Swapping residues in a minibinder for a pyrrolo-quinoline quinone repeat protein

Our target is a pyrrolo-quinoline quinone repeat domain-containing protein from an Acidobacteriota bacterium, possibly just one domain of it: MPIVEACMDLVPVPDGERGSLSSGVRWTVRPRPESDGNYGRLEAVNLETGDSTWIARQRAPQTTGTLVTAGGLVFAGALDRRIAAYDAGTGEQLWQTRLNEVPSAAPITYGVDGRQYLAVIVGSGGYQSGSYGVMVPEIKNPPDRGAALWVFELN

Our starting binder is: DILRPVDVFDDPGSNIATVPVGPYRVVMPKKKGSRRVFFAIGRIKSPENADEELKELAEKMKEVLRKKYGYSDDITVTASLDEDDNVIVTVN

Computed backbone of the complex, before any changes:
């Protein structure tokens, strides 16, 4: 379960001045104090007890839902344009790659002729790129990014 | 590696494309502009040969800029890693 660990300071702006996202308030975002400077928390939770099985933290918040595979991998995308794989049992990050844009939807897997693939949608549309850039400005991304579908093969 | 990229499908409505340049895919604007920094998606095959791989990327990228985007022959093109280990190409 991806969780954003952040605190906000909200300050009203005077009439006629621009707030954050044109909202009439200005906000500043920082990591939650207990998160050691990290916004991203991926947590495996036992649904019967509510206890954490494991927690994986990272600087950038996750921007997607998760994909859990039968092979014991968890995939999630993040605001720093990464898609990463974690061990489902331990939360250890096993793999990552950088993409041209922020992942915007949970990945999918599929098989063709005995080969397995992962498909990841990235895009600058709507909430993900606009809101996160204002809410978490210390996570910097290059300008002039574009929507794409990335396909990977599992080896 | 657990996974490797095999395809990229750019959104037709996007103002960018991913263009193959050697073993990399470079994020390119569809229209010529004043852009000086480009991301290259890919990885260094061999850390001990990283400088040579980046130099080859820069040479191939100069060809793409000259032939497809109309840049002059007198541009300087370099390739490097940024503080987050992204492969970038810079034009001066």
């Amino acid at each position: 379960m991806p969780i954003v660990e952040a605190c906000m300071d909200l300050v009203p702006v005077p009439d006629g001045e621009r707030g954050s996202l044109s909202s009439g308030v200005r906000w500043t975002v920082r990591p939650r104090p207990e998160s050691d400077g990290n916004y991203g928390r991926l947590e495996a939770v036992n649904l019967e007890t509510g206890d954490s099985t494991w927690i994986a933290r990272q600087r950038a918040p996750q921007t997607t839902g998760t994909l859990v595979t039968a092979g014991g991998l968890v995939f999630a995308g993040a605001l720093d344009r990464r898609i990463a794989a974690y061990d489902a049992g331990t939360g250890e990050q096993l793999w990552q790659t950088r993409l041209n844009e922020v992942p915007s939807a949970a990945p999918i897997t599929y098989g063709v002729d005995g080969r397995q693939y992962l498909a990841v949608i990235v895009g600058s549309g709507g909430y993900q790129s606009g809101s996160y850039g204002v809410m978490v400005p210390e996570i910097k991304n290059p300008p002039d990014r574009g929507a794409a579908l990335w396909v990977f093969e599992l080896n | 590696d657990i996974l490797r990229p095999v395809d990229v499908f750019d959104d037709p409505g996007s103002n960018i494309a991913t263009v193959p340049v050697g073993p990399y895919r470079v994020v390119m604007p569809k229209k010529k502009g004043s852009r000086r920094v480009f991301f290259a998606i890919g990885r260094i095959k061999s850390p001990e040969n990283a400088d040579e791989e980046l130099k080859e990327l820069a040479e191939k990228m100069k060809e793409v800029l000259r032939k497809k985007y109309g840049y002059s022959d007198d541009i300087t093109v370099t390739a490097s890693l940024d503080e987050d280990d992204n492969v970038i190409v810079t034009v001066n």

Every structure and effect we discuss is a computer prediction, and none is measured.

Round 1. With binder Asp10 swapped to Glu, the interface is predicted to become stronger. Both side chains sit in the binder's first strand and only graze target Ala147 and Ala148. An unfavorable approach between binder Arg4 and target Arg115 disappears, but the local contacts don't explain the gain. We keep Glu10, and this design is the current lead.

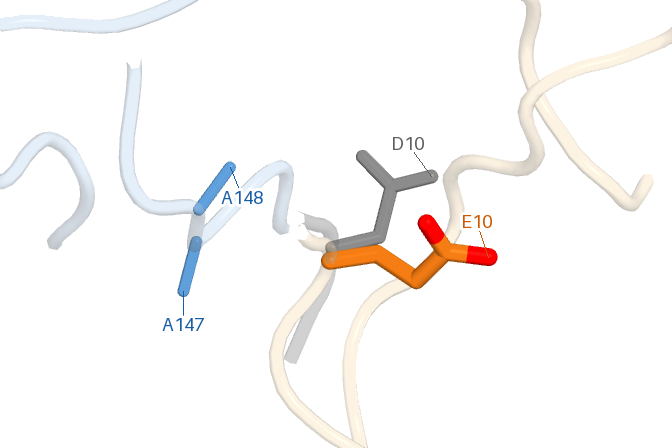
Asp10 to Glu beside target Ala147 and Ala148, with the old side chain gray, the new one orange and the target's residues blue. Only one of the repeated predictions is pictured each time, with dashes for its possible hydrogen bonds; the text follows the consensus of the predictions, so the two can differ.

Round 2. We evaluate Asp11 to Leu with Ile41 to Val, and the pair helps predicted binding greatly. In the loop after the first strand, Leu11 keeps the backbone hydrogen bond to target Ala147 and extends its packing to Ala148. Those small nonpolar neighbors plausibly suit leucine better than a carboxylate. In the fourth strand, Val41 rests against target Trp150, where Ile41 has no consistent contact in the round 1 design. We can't divide the credit, and both swaps carry forward.

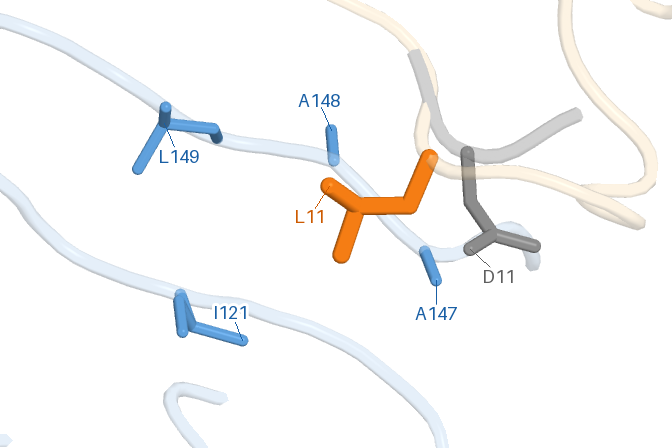
Asp11 to Leu, with target Ile121, Ala147, Ala148 and Leu149.

Round 3. Arg4 to Glu likely makes the binder neither tighter nor looser than the current lead. This first-strand position loses a salt bridge to target Glu153 and a hydrogen bond to Asn155, yet keeps its backbone bond to Glu153. Since even a charge reversal is tolerated, the backbone pairing may matter more here than the salt bridge. Arg4 stays.

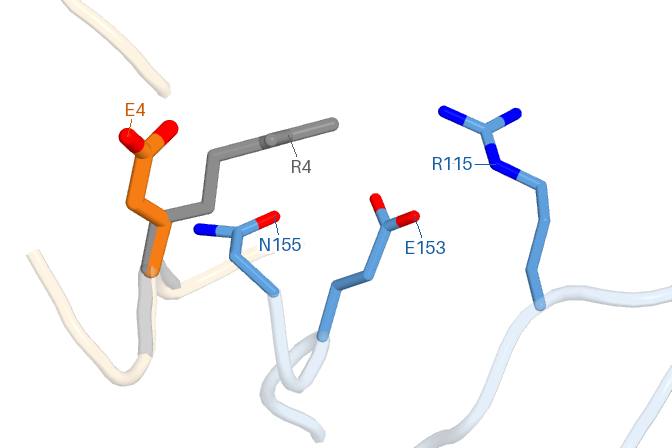
Arg4 to Glu, with target Arg115, Glu153 and Asn155.

Round 4. Under Pro5 to Asn, Glu10 to Val and Ser14 to Trp, predicted binding is severely impaired. In the current lead, Pro5 lies against target Phe152, Glu10 makes little contact, and the loop residue Ser14 hydrogen-bonds to the backbone of target Ala147. The variant can't be placed reliably, so we have no new contacts to read. A bulky tryptophan may not fit where serine does, but any of these swaps could be responsible, and we keep none.

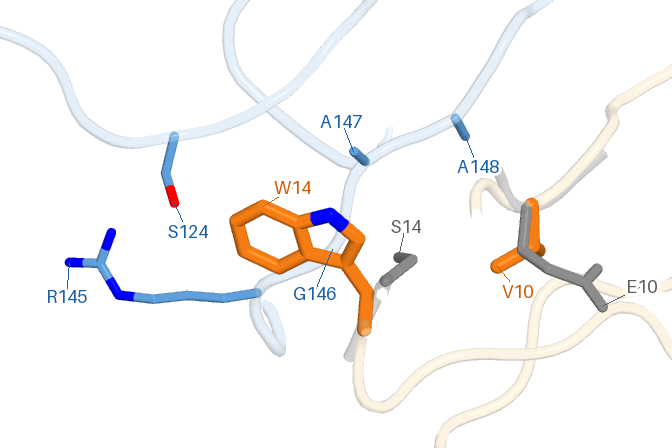
Ser14 to Trp and Glu10 to Val, near target Arg145, Gly146, Ala147 and Ala148.

Round 5. Combining Asp7 to Ala, Leu11 to Asp and Val41 to Ile strongly disfavors binding in the model. Ala7 retains the backbone bond to target Val151, while Asp11 gives up the packing on Ala148. Ile41 actually reaches further than valine, touching target Leu99 and Asn100 as well as Trp150, so more contact needn't mean a better design. Undoing round 2 probably accounts for much of the loss, though Ala7 may contribute. The current lead stands.

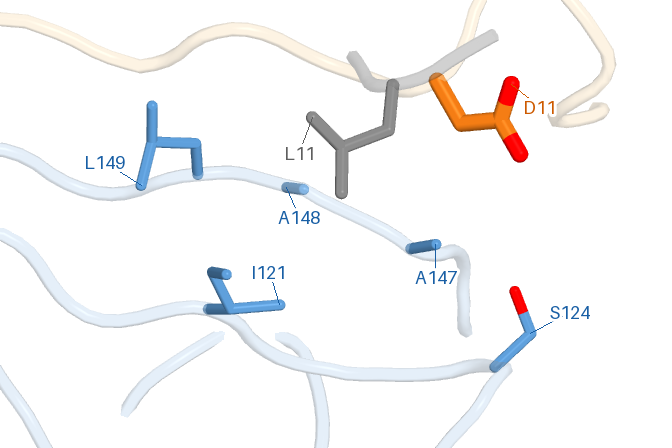
Leu11 to Asp, with target Ile121, Ala147, Ala148 and Leu149.

Round 6. Under Arg4 to Met, Ile16 to Pro and Val41 to Ala, the modelled interface becomes much weaker, and no dependable arrangement emerges. In the current lead, Ile16 touches target Gly146 from the second strand, and Val41 touches Trp150. Proline could disrupt that strand, and alanine may be too short to reach the tryptophan. Given round 3, losing arginine seems a less likely cause. We drop the swaps.

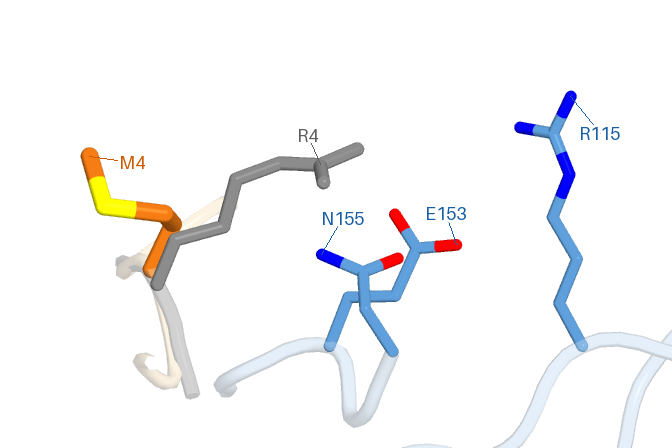
Arg4 to Met, with target Arg115, Glu153 and Asn155.

Round 7. Next we evaluate Arg4 to Tyr with Val8 to Trp, which badly hurts predicted binding. Again the binder's placement is too uncertain to interpret. In the current lead, Arg4 pairs with target Glu153 and Val8 sits against Trp150. Large rings might crowd the first strand where it meets the target, but this round can't tell us which swap matters. Neither is kept.

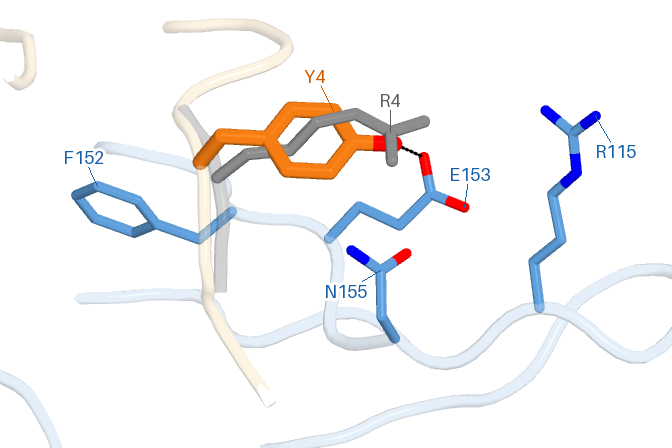
Arg4 to Tyr, with target Arg115, Phe152, Glu153 and Asn155.

Round 8. Asp7 to Asn, Leu11 to Pro and Ser14 to Thr together likely make a looser binder than the current lead. Asn7 and Thr14 preserve their hydrogen bonds to the target backbone, although Thr14 stops packing against Ala147. Pro11 loses both the contact with target Ala148 and the backbone bond to Ala147. Proline has no amide hydrogen to donate, which makes it a reasonable suspect, though it isn't tested alone. We move on without these swaps.

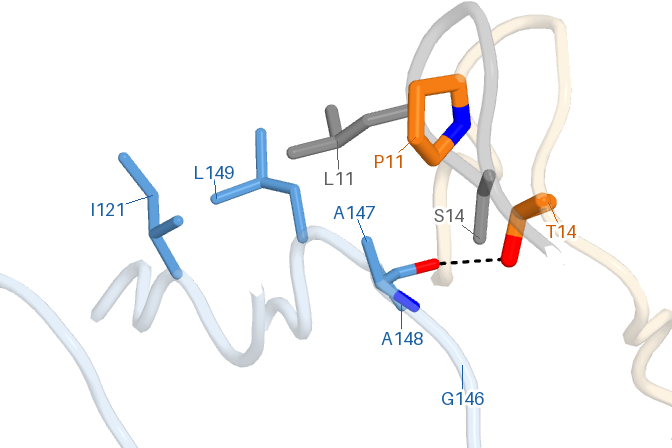
Leu11 to Pro and Ser14 to Thr, with target Gly146, Ala147, Ala148 and Leu149.

Round 9. With Leu3 to Ser, predicted binding is impaired. At the start of the first strand, Leu3 nestles among target Phe75, Trp95, Leu118, Phe152 and Leu154, a thoroughly hydrophobic pocket. Serine abandons those contacts and hydrogen-bonds to the backbone of target Glu153. Binder Ile2 shifts toward Phe75, but apparently neither adjustment replaces the buried leucine. Leu3 stays.

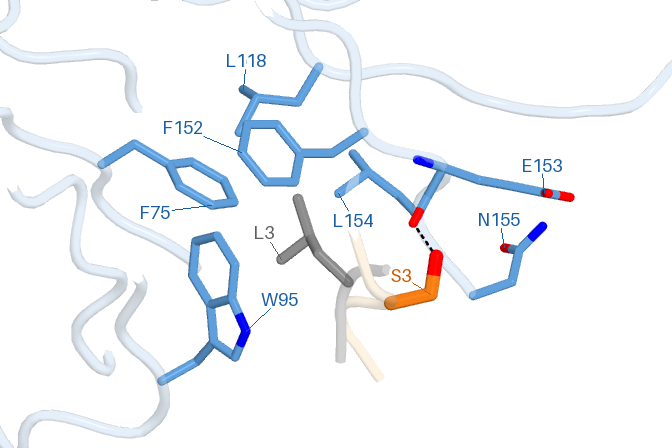
Leu3 to Ser, with target Phe75, Trp95, Leu118, Phe152, Glu153 and Leu154.

Round 10. Asp7 to Gly, within the first strand, is predicted to disfavor binding. The backbone bond to target Val151 survives, and binder Phe9 even gains contact with that valine, so the contacts offer no explanation. Perhaps glycine's flexibility makes the strand harder to hold in shape. We retain Asp7.

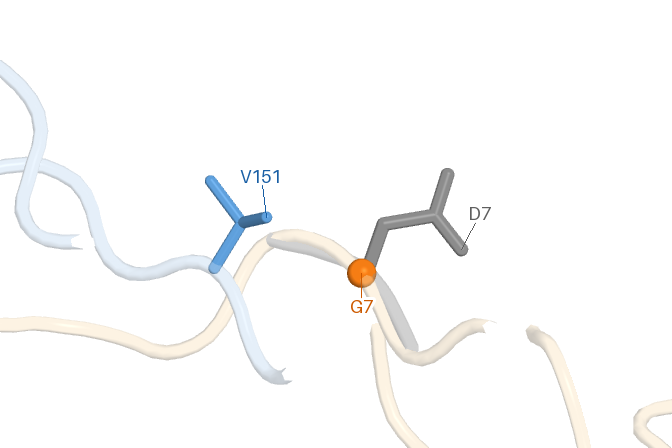
Asp7 to Gly, beside target Val151.

Round 11. Under Leu3 to Arg, Val27 to Ser and Asn86 to Ser, the interface is expected to become far weaker. Arg3 merely brushes target Trp95, Phe152 and Glu153, leaving leucine's pocket contacts unmade. In the third strand, Ser27 loses valine's packing on target Asn100 and Asp144, whereas Ser86 keeps the hydrogen bonds to Thr97 and Arg98. The lost nonpolar packing is the likeliest cause, and the current lead is unchanged.

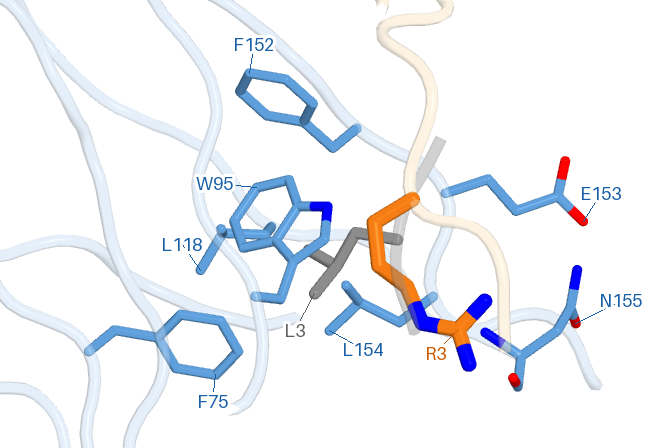
Leu3 to Arg, with target Phe75, Trp95, Leu118, Phe152, Glu153 and Leu154.

Round 12. We evaluate Val8 to Trp alone, and it hurts computed binding severely. The new ring touches target Ala148 as well as Trp150, but binder Phe39 loses Trp150, Ser14 loses its packing on Ala147, and Arg35 loses its salt bridge to Asp144. The extra bulk seems to displace other parts of the binder, and it could explain much of round 7. Val8 stays.

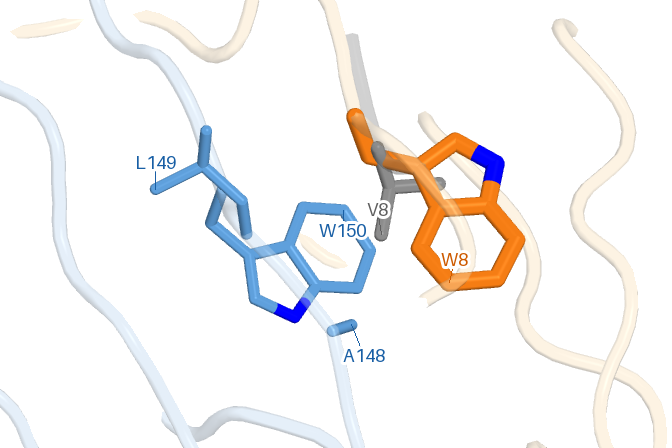
Val8 to Trp, with target Ala148, Leu149 and Trp150.

Round 13. Leu3 to Glu with Val6 to Ala likely makes a much looser binder. Glu3 forsakes the hydrophobic pocket for target Asn155. Ala6 keeps its backbone bond to target Val151 but loses valine's packing on Val151, Phe152 and Glu153. Binder Arg4 also loses its backbone bond to Glu153, suggesting that this end of the strand is coming loose. Both swaps are set aside.

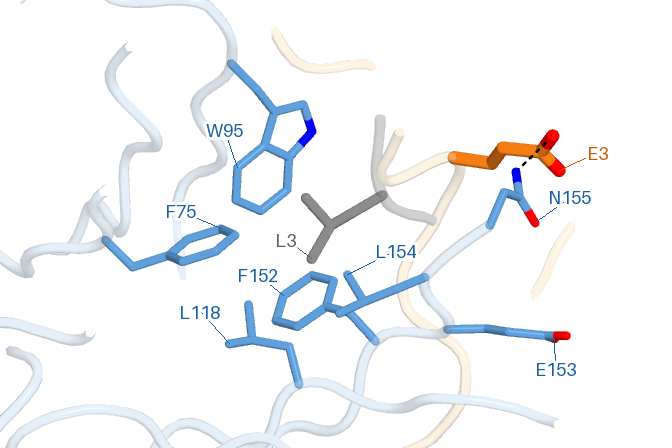
Leu3 to Glu, with target Phe75, Trp95, Phe152, Leu154 and Asn155.

Round 14. With Leu3 to Glu, Asp7 to Asn and Val27 to Leu, modelled binding is heavily impaired. Asn7 still pairs with target Val151, and Leu27 keeps Asn100 while losing Asp144. Glu3 bonds to target Glu153 and Asn155 and again makes none of the pocket contacts. Val6 is intact this time, which strengthens the suspicion that the charge at position 3 is costly. Nothing carries forward.

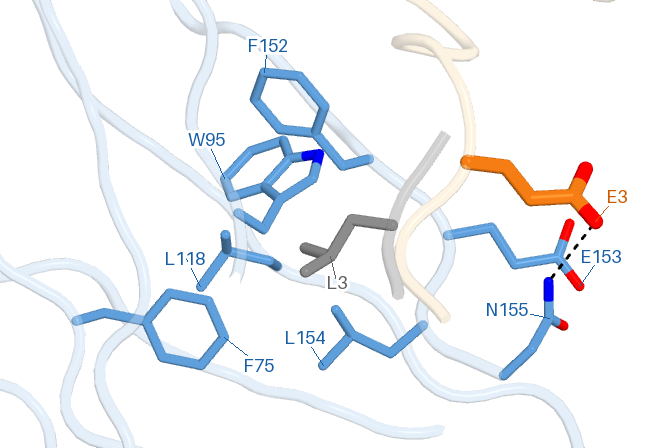
Leu3 to Glu, with target Trp95, Leu118, Phe152, Glu153 and Asn155.

Round 15. Combining Asp1 to Ser, Ile2 to Leu and Val27 to Ile favors binding in the model. At the binder's N-terminus, Ser1 adds a hydrogen bond to target Trp95. Leu2 trades target Leu94 for Leu73 while holding on to Trp95 and Asn155. Ile27 keeps target Asn100 and exchanges Asp144 for Trp150, a more natural partner for a hydrocarbon side chain. Any of these could help, and all join the current lead.

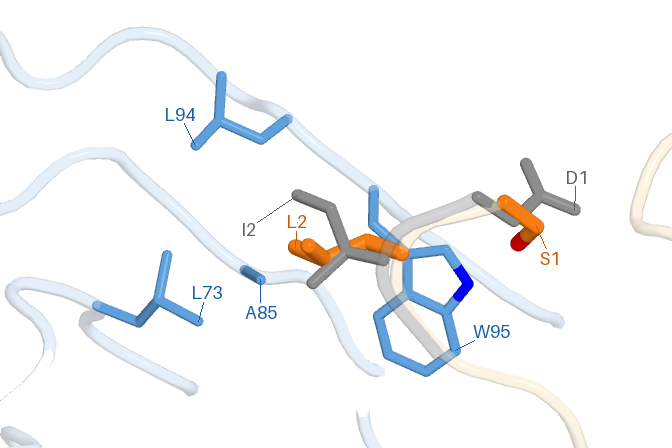
Ile2 to Leu and Asp1 to Ser, with target Leu73, Ala85, Leu94 and Trp95.

Round 16. Under Leu3 to Asp and Val41 to Leu, the predicted interface becomes much weaker. Leu41 still touches target Trp150. Asp3, however, loses the pocket and brings its negative charge close to target Glu153. Binder Ser1 and Leu2 also rearrange, losing the hydrogen bond to Trp95 and the contact with Leu73, respectively. Position 3 is again the probable cause, and we keep the current lead.

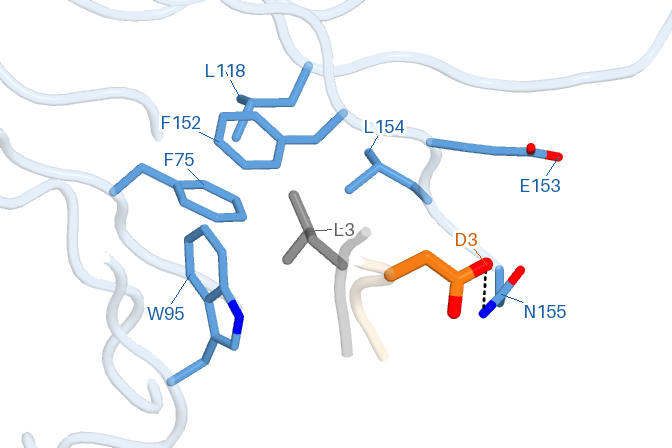
Leu3 to Asp, with target Phe75, Trp95, Phe152, Glu153 and Leu154.

Round 17. We evaluate Leu2 to Ile, Leu3 to Glu and Arg43 to Ala, which together greatly hurt predicted binding. Glu3 is left with a hydrogen bond to target Asn155. Ile2 moves onto target Phe75 and Leu154, apparently a poor substitute for Leu3. In a binder loop, Ala43 sheds both a salt bridge to target Glu153 and a like-charge approach to Arg115, so its own effect is unclear. These swaps are dropped.

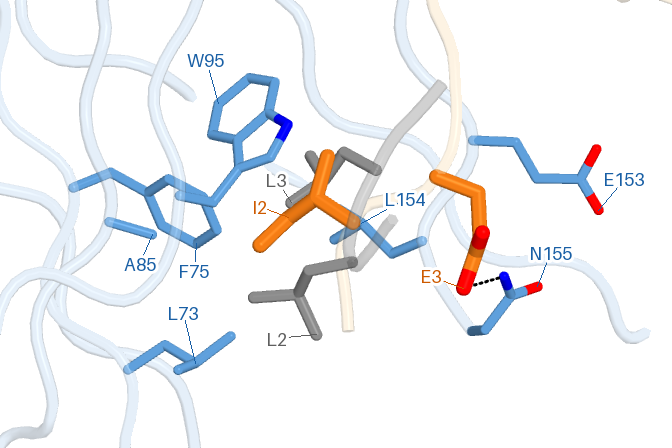
Leu3 to Glu and Leu2 to Ile, with target Leu73, Phe75, Trp95, Leu154 and Asn155.

Our best design is the one from round 15, carrying Ser1, Leu2, Glu10, Leu11, Ile27 and Val41. Its interface is modelled with confidence, and its predicted binding is far better than the starting binder's: SLLRPVDVFELPGSNIATVPVGPYRVIMPKKKGSRRVFFAVGRIKSPENADEELKELAEKMKEVLRKKYGYSDDITVTASLDEDDNVIVTVN

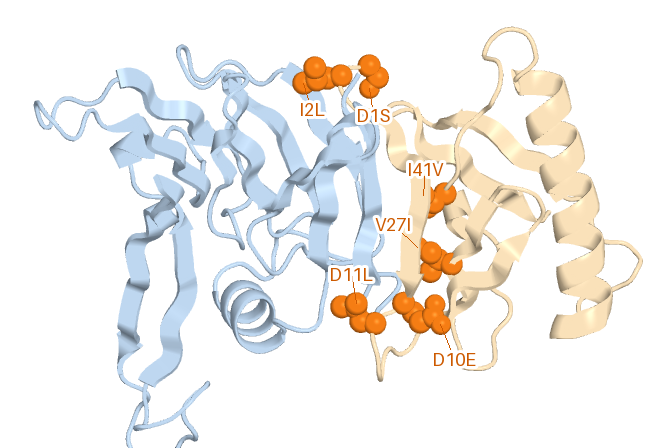
The final complex, with the target pale blue, the binder pale orange and the side chains that differ from the start as orange spheres.

So what does this target want? The predictions favor a binder strand and adjoining loop that pair, backbone to backbone, with target Ala147, Leu149, Val151 and Glu153. They favor leucine at binder position 3, in the pocket around target Phe75, Trp95 and Phe152. Every polar or charged replacement there fares worse, although only serine is tested alone.

Around target Trp150, they favor compact nonpolar side chains, here binder Val8, Ile27 and Val41, alongside Phe39. Leucine at position 11 appears to suit the target's alanines, and the best design also has Ser1 and Leu2 against target Trp95, Val6 against Val151 and Phe152, and a small hydrogen-bonding residue at 14. Glutamate is preferred to aspartate at position 10 for unclear reasons, while position 4 accepts either charge. The predictions argue against tryptophan at 8, glycine at 7 and, less certainly, proline at 11 or 16.